Biochemist: The target is a DUF3347 domain-containing protein from Flavobacteriaceae, possibly just one domain of it, with this sequence: MKYKFFIPVFFVMLAFTACKNDTKNNTPETVEVDSADDITQNATKERSAKKEKVSFNDSKMEMVYRHYINLKDALVSTNTENASVAASELITAFNNAEAADTALKAAQNIVAANDIEEQRAAFVVVTTETENLLKDNVVSGTIYKQYCPMAFNNTGASWLSGSSDIMNPYFGDKMLRCGRIEAKIE

The starting design is a 65-residue minibinder: ENEIMKILKQIIKILQMLLDIVSKISKKSDSDDDKKALKEIMKILNSMIQIVLSMLRKVRKAKKQ

In silico complex, binder last:
């Protein structure tokens, strides 16, 4: 019993009261989901993909979804640094959502990876675990489960997207449109 | 340099192996109290991995100067 308890508790509560009083000029009211439908005026359309907002019954699932999509988009762009950053944020979201250790380990492997191909390999598991977390938690909107049969030497792999357009994260520009919608999560 | 990054990656792998071992023990246990304690250990291991990943990212950033 050699117990010495010294707990110097340094509570530095930085209450961030950023008092910025700029003559308020623009109160960007973040309102909003409102459909203020901005006239997207020149959406030259060519059939722009519909992007619908996806909402969840739990804010922790929303954070998982948001960081997953950022990670997927970084892989679509073949951007190893952005993928590493997004995977780091996804680890925090997975922890808060109490995701399985398999999910955490896959996202950790993306951060530790040496190159984009190692990141893409681990992303297969991140996708499966993200689908498992989100599938019973969508309140409105649609998540598309998309699939490319040629990924990983024709073994095939899936990903999730908020858009019906195919933007392949396993090939990026090399085969950007390789894939099809395989399922919807609503 | 590169040697520091290799060491940090080895530490991450060792911690992930410990996580796998603790997870297997938790699945074999029939005691709810033991499973709860093992889950807390796994949370600690994951927190240690996040610290080491943060160090790895800082080392990568410093090399890009």
């Amino acid at each position: 019993m050699k117990y010495k308890f010294f707990i110097p508790v340094f509570f530095v509560m930085l209450a961030f009261t950023a008092c910025k009083n700029d003559t308020k000029n623009n109160t960007p009211e973040t309102v909003e989901v409102d459909s203020a439908d901005d006239i997207t005026q020149n959406a030259t359309k060519e059939r722009s993909a519909k992007k619908e907002k996806v909402s969840f019954n739990d804010s922790k699932m929303e954070m998982v979804y948001r960081h997953y999509i950022n990670l997927k988009d970084a892989l679509v762009s073949t951007n190893t640094e952005n993928a590493s950053v997004a995977a780091s944020e996804l680890i925090t979201a997975f922890n808060n959502a109490e995701a399985a250790d398999t999910a955490l380990k896959a996202a950790q492997n993306i951060v530790a990876a040496n190159d984009i191909e190692e990141q893409r390999a681990a992303f297969v598991v991140v996708t499966t675990e993200t689908e498992n977390l989100l599938k019973d938690n969508v309140v409105s909107g649609t998540i598309y489960k998309q699939y490319c049969p040629m990924a990983f030497n024709n073994t095939g792999a899936s990903w999730l997207s908020g858009s019906s357009d195919i933007m392949n994260p396993y090939f990026g520009d090399k085969m950007l449109r390789c894939g099809r919608i395989e399922a919807k999560i609503e | 340099e590169n040697e520091i990054m290799k060491i940090l990656k080895q530490i991450i792998k060792i911690l992930q192996m410990l996580l796998d071992i603790v997870s297997k023990i938790s699945k074999k246990s029939d005691s709810d109290d033991d499973k709860k304690a093992l889950k807390e250990i796994m949370k600690i291991l994951n927190s240690m991995i996040q610290i080491v990943l943060s160090m790895l990212r800082k080392v990568r950033k410093a090399k890009k100067q």

Where do they meet?

Structural biologist: All the structures and binding outcomes here are predicted, not measured. Two binder helices lie against a mostly helical surface of the target. From the first, Lys9 hydrogen-bonds to target Asn114, Gln16 to target Gln108 and Asn109, and Asp20 forms a salt bridge with target Lys105. The second runs past target Ile91, Gln108, Val111 and Ala112, and ends near target Glu81. We compare each mutant with the reference, meaning the best design so far.

Biochemist: Binder Ser23, in the first helix, has no steady contact with the target. Would arginine in place of Ser23 change binding?

Structural biologist: Yes, binding is predicted to be much weaker. The mutant has no reliable placement on the target. A long, charged side chain may be hard to accommodate there, but the contacts don't establish a cause.

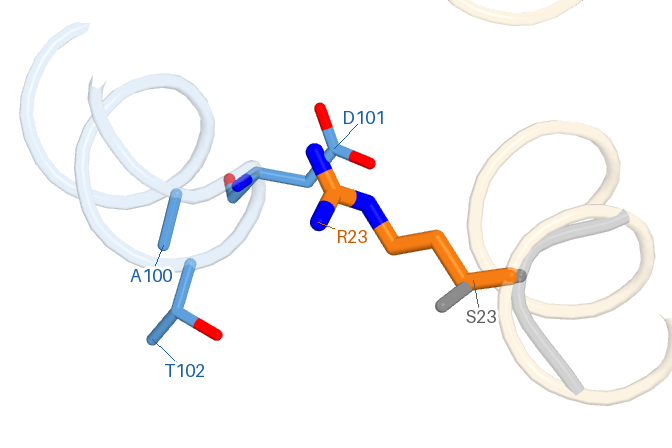
Arginine in place of binder Ser23 near target Ala100, Asp101 and Thr102, with the old side chain gray, the new one orange and target residues blue. Only one of the repeated predictions is pictured each time, with dashes for its possible hydrogen bonds; a bond that most other predictions lack is treated as absent in the text.

Biochemist: Binder Arg60, in the second helix, hydrogen-bonds to the backbone of target Val111, Ala112 and Ala113. Does lysine in place of Arg60 reduce the hold?

Structural biologist: Yes, the predicted hold is greatly reduced, and the binder's position becomes uncertain. Those target residues lie where a helix ends, a place that typically exposes backbone carbonyls. Arginine's broad guanidinium group can probably span them in a way that lysine's single amino group cannot.

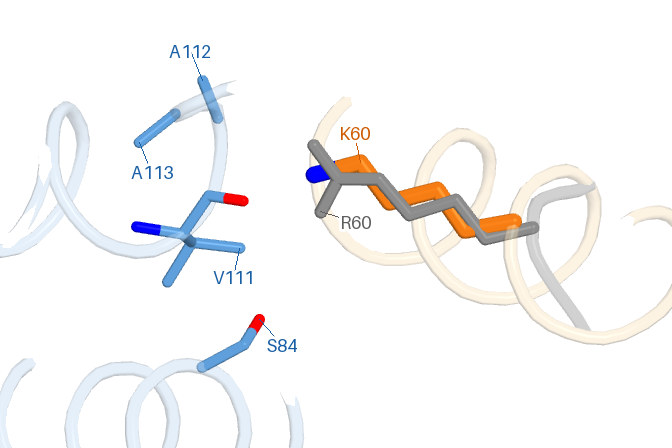
Lysine in place of binder Arg60, with target Ser84, Val111, Ala112 and Ala113.

Biochemist: Binder Leu19, in the first helix, only grazes target Asp101. Would valine in place of Leu19 improve the design?

Structural biologist: Yes, it is a large predicted improvement, and this mutant becomes the reference. The binder shifts, and Val19 rests against target Asp101. The shorter side chain may let the helix settle more snugly there.

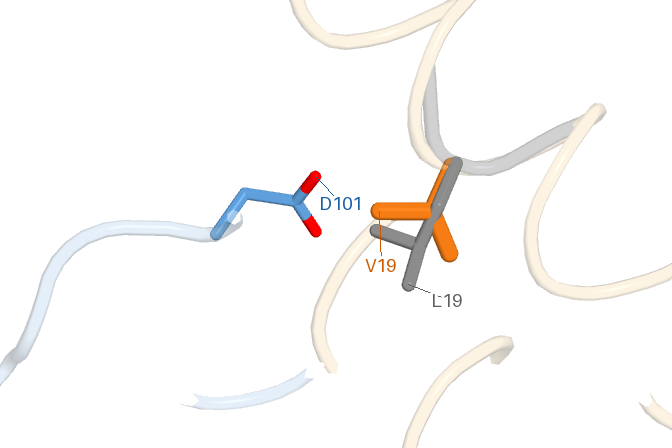
Valine in place of binder Leu19, beside target Asp101.

Biochemist: In the binder's second helix, Ile44 has no steady target contact and Gln50 leans on target Ile91. With alanine in place of Ile44 and serine in place of Gln50, should binding be worse?

Structural biologist: Yes, it should be far worse than the reference, by prediction. No convincing complex emerges. Serine may be too short to reach target Ile91, and alanine may weaken the binder's own packing, but we can't separate the two effects.

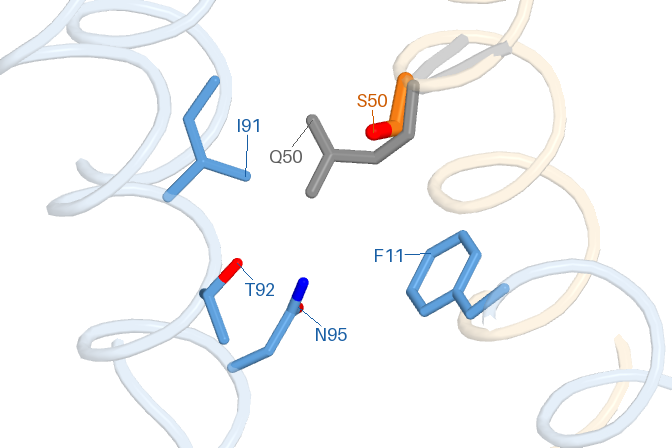
Serine in place of binder Gln50, with target Phe11, Ile91, Thr92 and Asn95.

Biochemist: In the Val19 reference, binder Arg60 still bonds to the backbone of target Val111, Ala112 and Ala113. What is the expected effect of lysine in place of Arg60 in this background?

Structural biologist: It is expected to diminish binding. The binder repositions, and Lys60 bonds only to the backbone of target Ala113. Losing Val111 and Ala112 suggests again that arginine's shape matters beyond its charge.

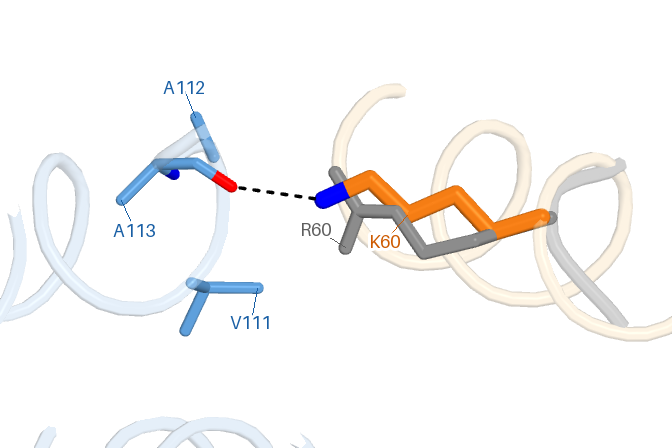
Lysine in place of binder Arg60, beside target Val111, Ala112 and Ala113.

Biochemist: Binder Ile49, in the second helix, sits against target Gln108. Does leucine in place of Ile49 leave binding intact?

Structural biologist: No, it severely impairs predicted binding. Leu49 still touches target Gln108, but the binder moves. Its Asn46 loses a hydrogen bond to that glutamine, while its Ser23 gains one to target Asp101. Leucine branches farther from the backbone than isoleucine, which may upset the fit around Gln108.

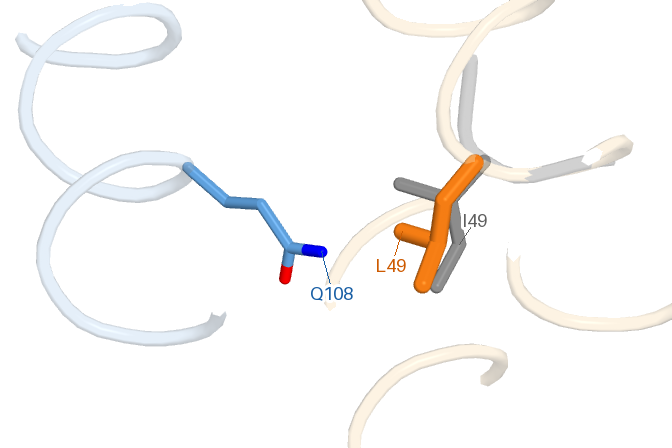
Leucine in place of binder Ile49, beside target Gln108.

Biochemist: Binder Lys9 hydrogen-bonds to target Asn114. Binder Arg57, in the second helix, hydrogen-bonds to target Ser88 and lies against Val111. Would glutamate in place of Lys9, with alanine in place of Arg57, make the binder bind any differently?

Structural biologist: Yes, far more weakly, according to the prediction. Glu9 keeps a bond to target Asn114, but Ala57 has no steady contact. In the altered pose, binder Arg60 gains a bond to Asn114, while binder Gln16 and Leu56 lose their packing against target Lys105 and Ala112, respectively. The gap left at position 57 is a plausible cause, though the charge reversal at position 9 could contribute.

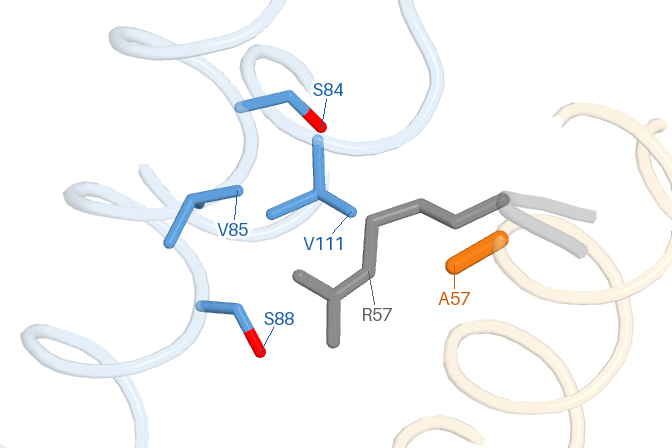
Alanine in place of binder Arg57, with target Ser84, Val85, Ser88 and Val111.

Biochemist: Binder Leu53, in the second helix, nestles among target Gln108, Val111 and Ala112. Does phenylalanine in place of Leu53 loosen the hold?

Structural biologist: Yes, the computed hold is much looser, with no dependable docking arrangement. The site seems to suit a leucine-sized hydrophobic group, and a rigid aromatic ring probably crowds it.

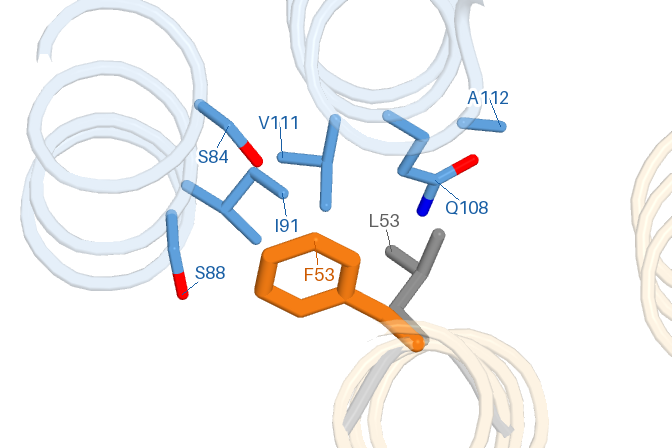
Phenylalanine in place of binder Leu53, with target residues including Ile91, Gln108, Val111 and Ala112.

Biochemist: Binder Met42, also in the second helix, makes no steady target contact. Would swapping to arginine in place of Met42 be an improvement?

Structural biologist: Yes, a predicted improvement, so the reference now carries Val19 and Arg42. The pose adjusts, and Arg42 forms a salt bridge with target Asp101. Its reach and positive charge likely turn an unused position into a partner for that carboxylate.

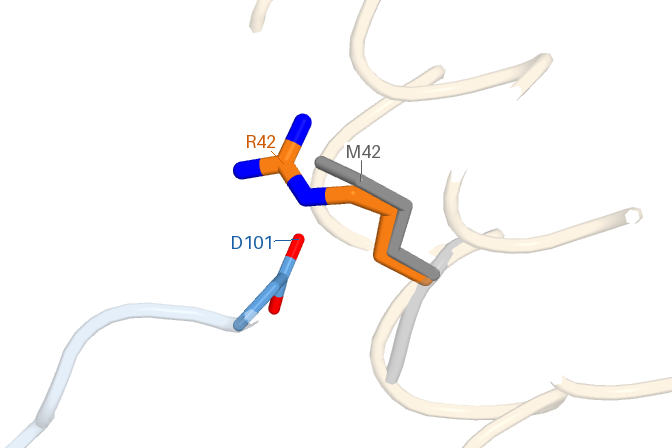
Arginine in place of binder Met42, beside target Asp101.

Biochemist: Glu1, in the loop at the binder's tip, just brushes target Asn114. Should the mutant with proline in place of Glu1 bind worse?

Structural biologist: No, it is predicted to bind about as well as the reference, which stays unchanged. The binder shifts, and Pro1 has no steady target contact. That marginal touch probably contributes little.

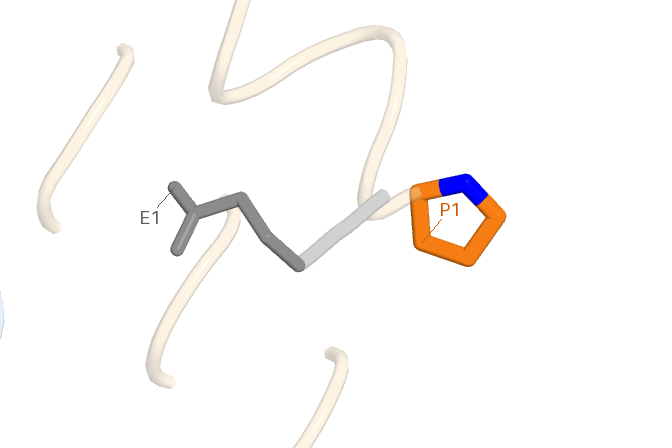
Proline in place of binder Glu1, with no target residue close enough to be drawn.

Biochemist: Binder Leu56, in the second helix, rests on target Ala112. What should we expect from methionine in place of Leu56?

Structural biologist: Essentially no effect on predicted binding, so we keep leucine. Met56 covers the same alanine. As the pose shifts, binder Lys9 trades its bond to target Asn114 for a salt bridge with target Glu118, and binder Arg57 slips off target Val111. Either hydrophobic side chain seems adequate, and the other changes may balance out.

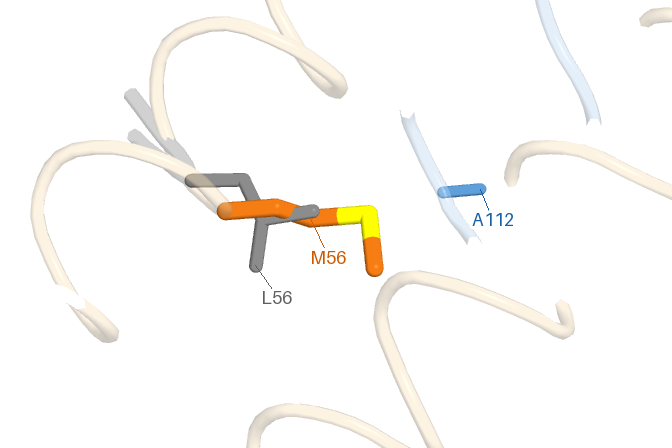
Methionine in place of binder Leu56, beside target Ala112.

Biochemist: Binder Arg57 contacts target Ser88 and Val111, while binder Lys64, at the end of that helix, now only skims target Glu81. Is binding preserved with methionine in place of Arg57 and arginine in place of Lys64?

Structural biologist: Yes, and it is predicted to improve, so both mutations join the reference. Met57 lies across target Val85, Ser88 and Val111, and Arg64 presses against target Glu81 and forms a salt bridge with it. The binder moves, and its Gln50 and Leu53 lose their packing with target Ile91 and Ala112, respectively. Methionine plausibly suits the valines, and arginine may reach the glutamate more easily, but neither mutation can take the credit alone.

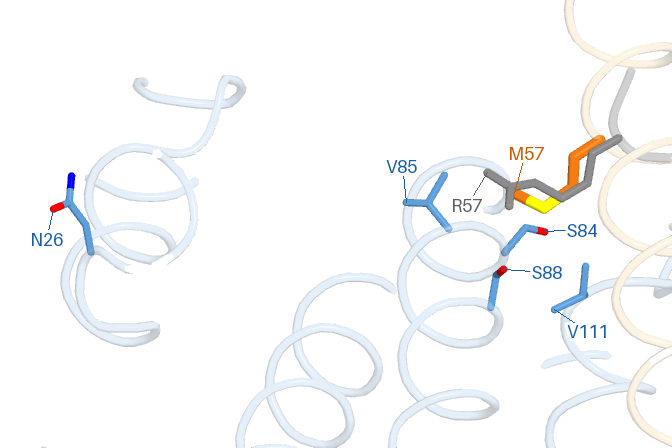
Methionine in place of binder Arg57, with target residues including Val85, Ser88 and Val111.

Biochemist: Binder Lys9 bonds to target Asn114, and binder Arg60 to the backbone of target Val111 through Ala113. Would arginine in place of Lys9, with glutamate in place of Arg60, alter binding?

Structural biologist: Yes, predicted binding is far weaker. In a shifted pose, Arg9 lies against target Asn114 and bonds to it and to the backbone of Ala112, which binder Leu53 touches again. Glu60, however, has no steady contact. A carboxylate cannot donate hydrogen bonds to carbonyls, so I suspect position 60, though this pair doesn't isolate it.

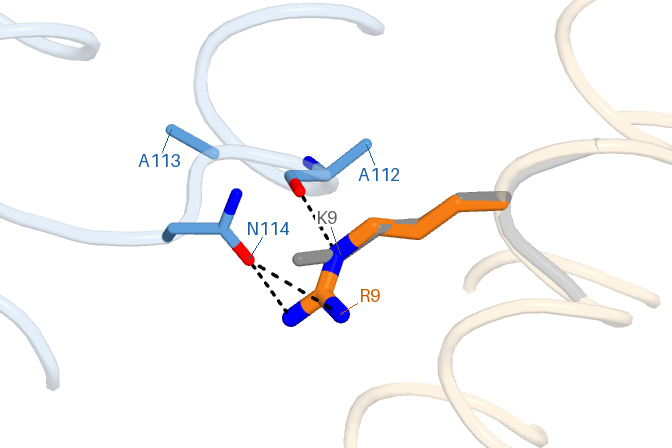
Arginine in place of binder Lys9, with target Ala112, Ala113 and Asn114.

Biochemist: Binder Gln50 now has only glancing contact with target Ile91 and Thr92, and binder Arg60 retains its backbone bonds. Do methionine in place of Gln50 and tryptophan in place of Arg60 reduce the hold?

Structural biologist: Yes, the modelled hold is reduced. The binder shifts, with Met50 against target Ile91 and Trp60 against target Glu81. The backbone bonds from position 60 are gone, and the new packing probably fails to make up for them. Methionine's separate effect is unknown.

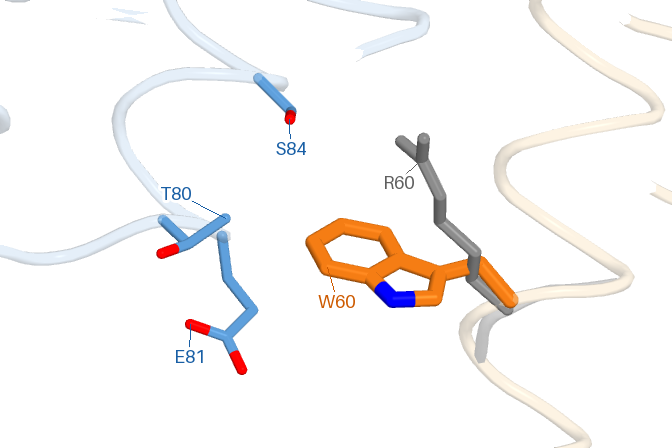
Tryptophan in place of binder Arg60, with target Thr80, Glu81 and Ser84.

Biochemist: Binder Lys9 bonds to target Asn114, and binder Leu53 sits against target Gln108 and Val111. Would asparagine in place of Lys9, with lysine in place of Leu53, improve on the reference?

Structural biologist: No, it is a major predicted setback, leaving no trustworthy bound position. Burying a charge beside target Val111 is likely costly, although the shorter side chain at position 9 may share the blame.

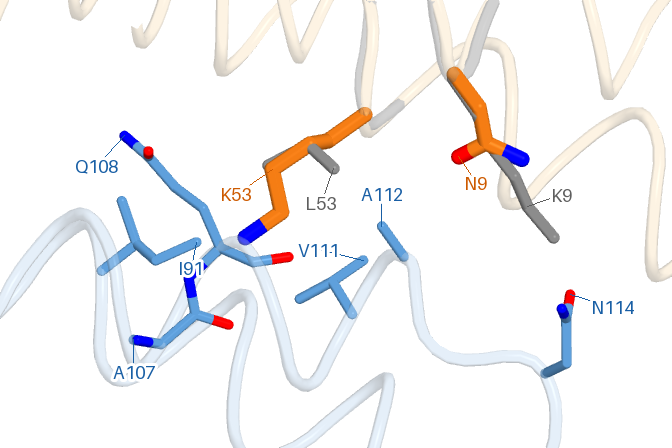
Lysine in place of binder Leu53 and asparagine in place of binder Lys9, with target residues including Gln108, Val111, Ala112 and Asn114.

Biochemist: Which design is best overall?

Structural biologist: The one carrying Val19, Arg42, Met57 and Arg64. It is predicted to bind far better than the starting design, with a confidently modelled interface. Its sequence is: ENEIMKILKQIIKILQMLVDIVSKISKKSDSDDDKKALKEIRKILNSMIQIVLSMLMKVRKAKRQ

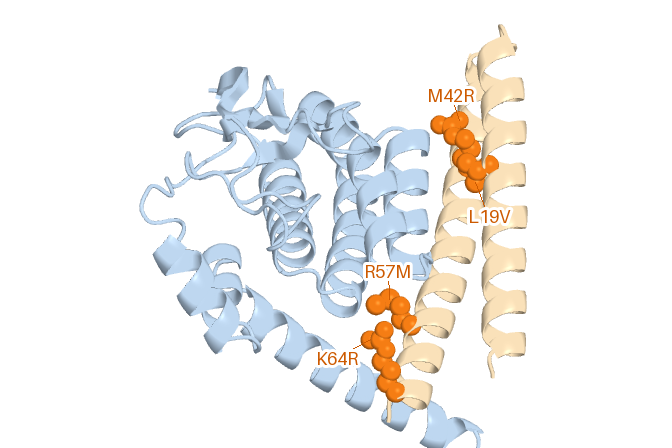
The whole final complex, with the target pale blue, the binder pale orange and side chains that differ from the start as orange spheres.

Biochemist: So what does this target want from a binder?

Structural biologist: The predictions favor a closely fitted hydrophobic strip on the binder: isoleucine at 49 against target Gln108, leucine at 53 against Gln108 and Val111, and leucine or methionine at 56 over Ala112. They favor arginine at 60 for the target backbone from Val111 to Ala113, and a compact valine at 19 with arginine at 42 for target Asp101. Methionine at 57, over the target's valines, and arginine at 64, by target Glu81, are favored as a pair. Binder Lys9, Gln16, Asp20 and Asn46 supply further polar contacts, though none is varied alone.

The predictions argue against replacing binder Arg60, even with lysine, and against leucine at 49, phenylalanine at 53 or arginine at 23. On the weaker evidence of paired mutations, they also discourage a charge at 53 and very short side chains at 44, 50 or 57.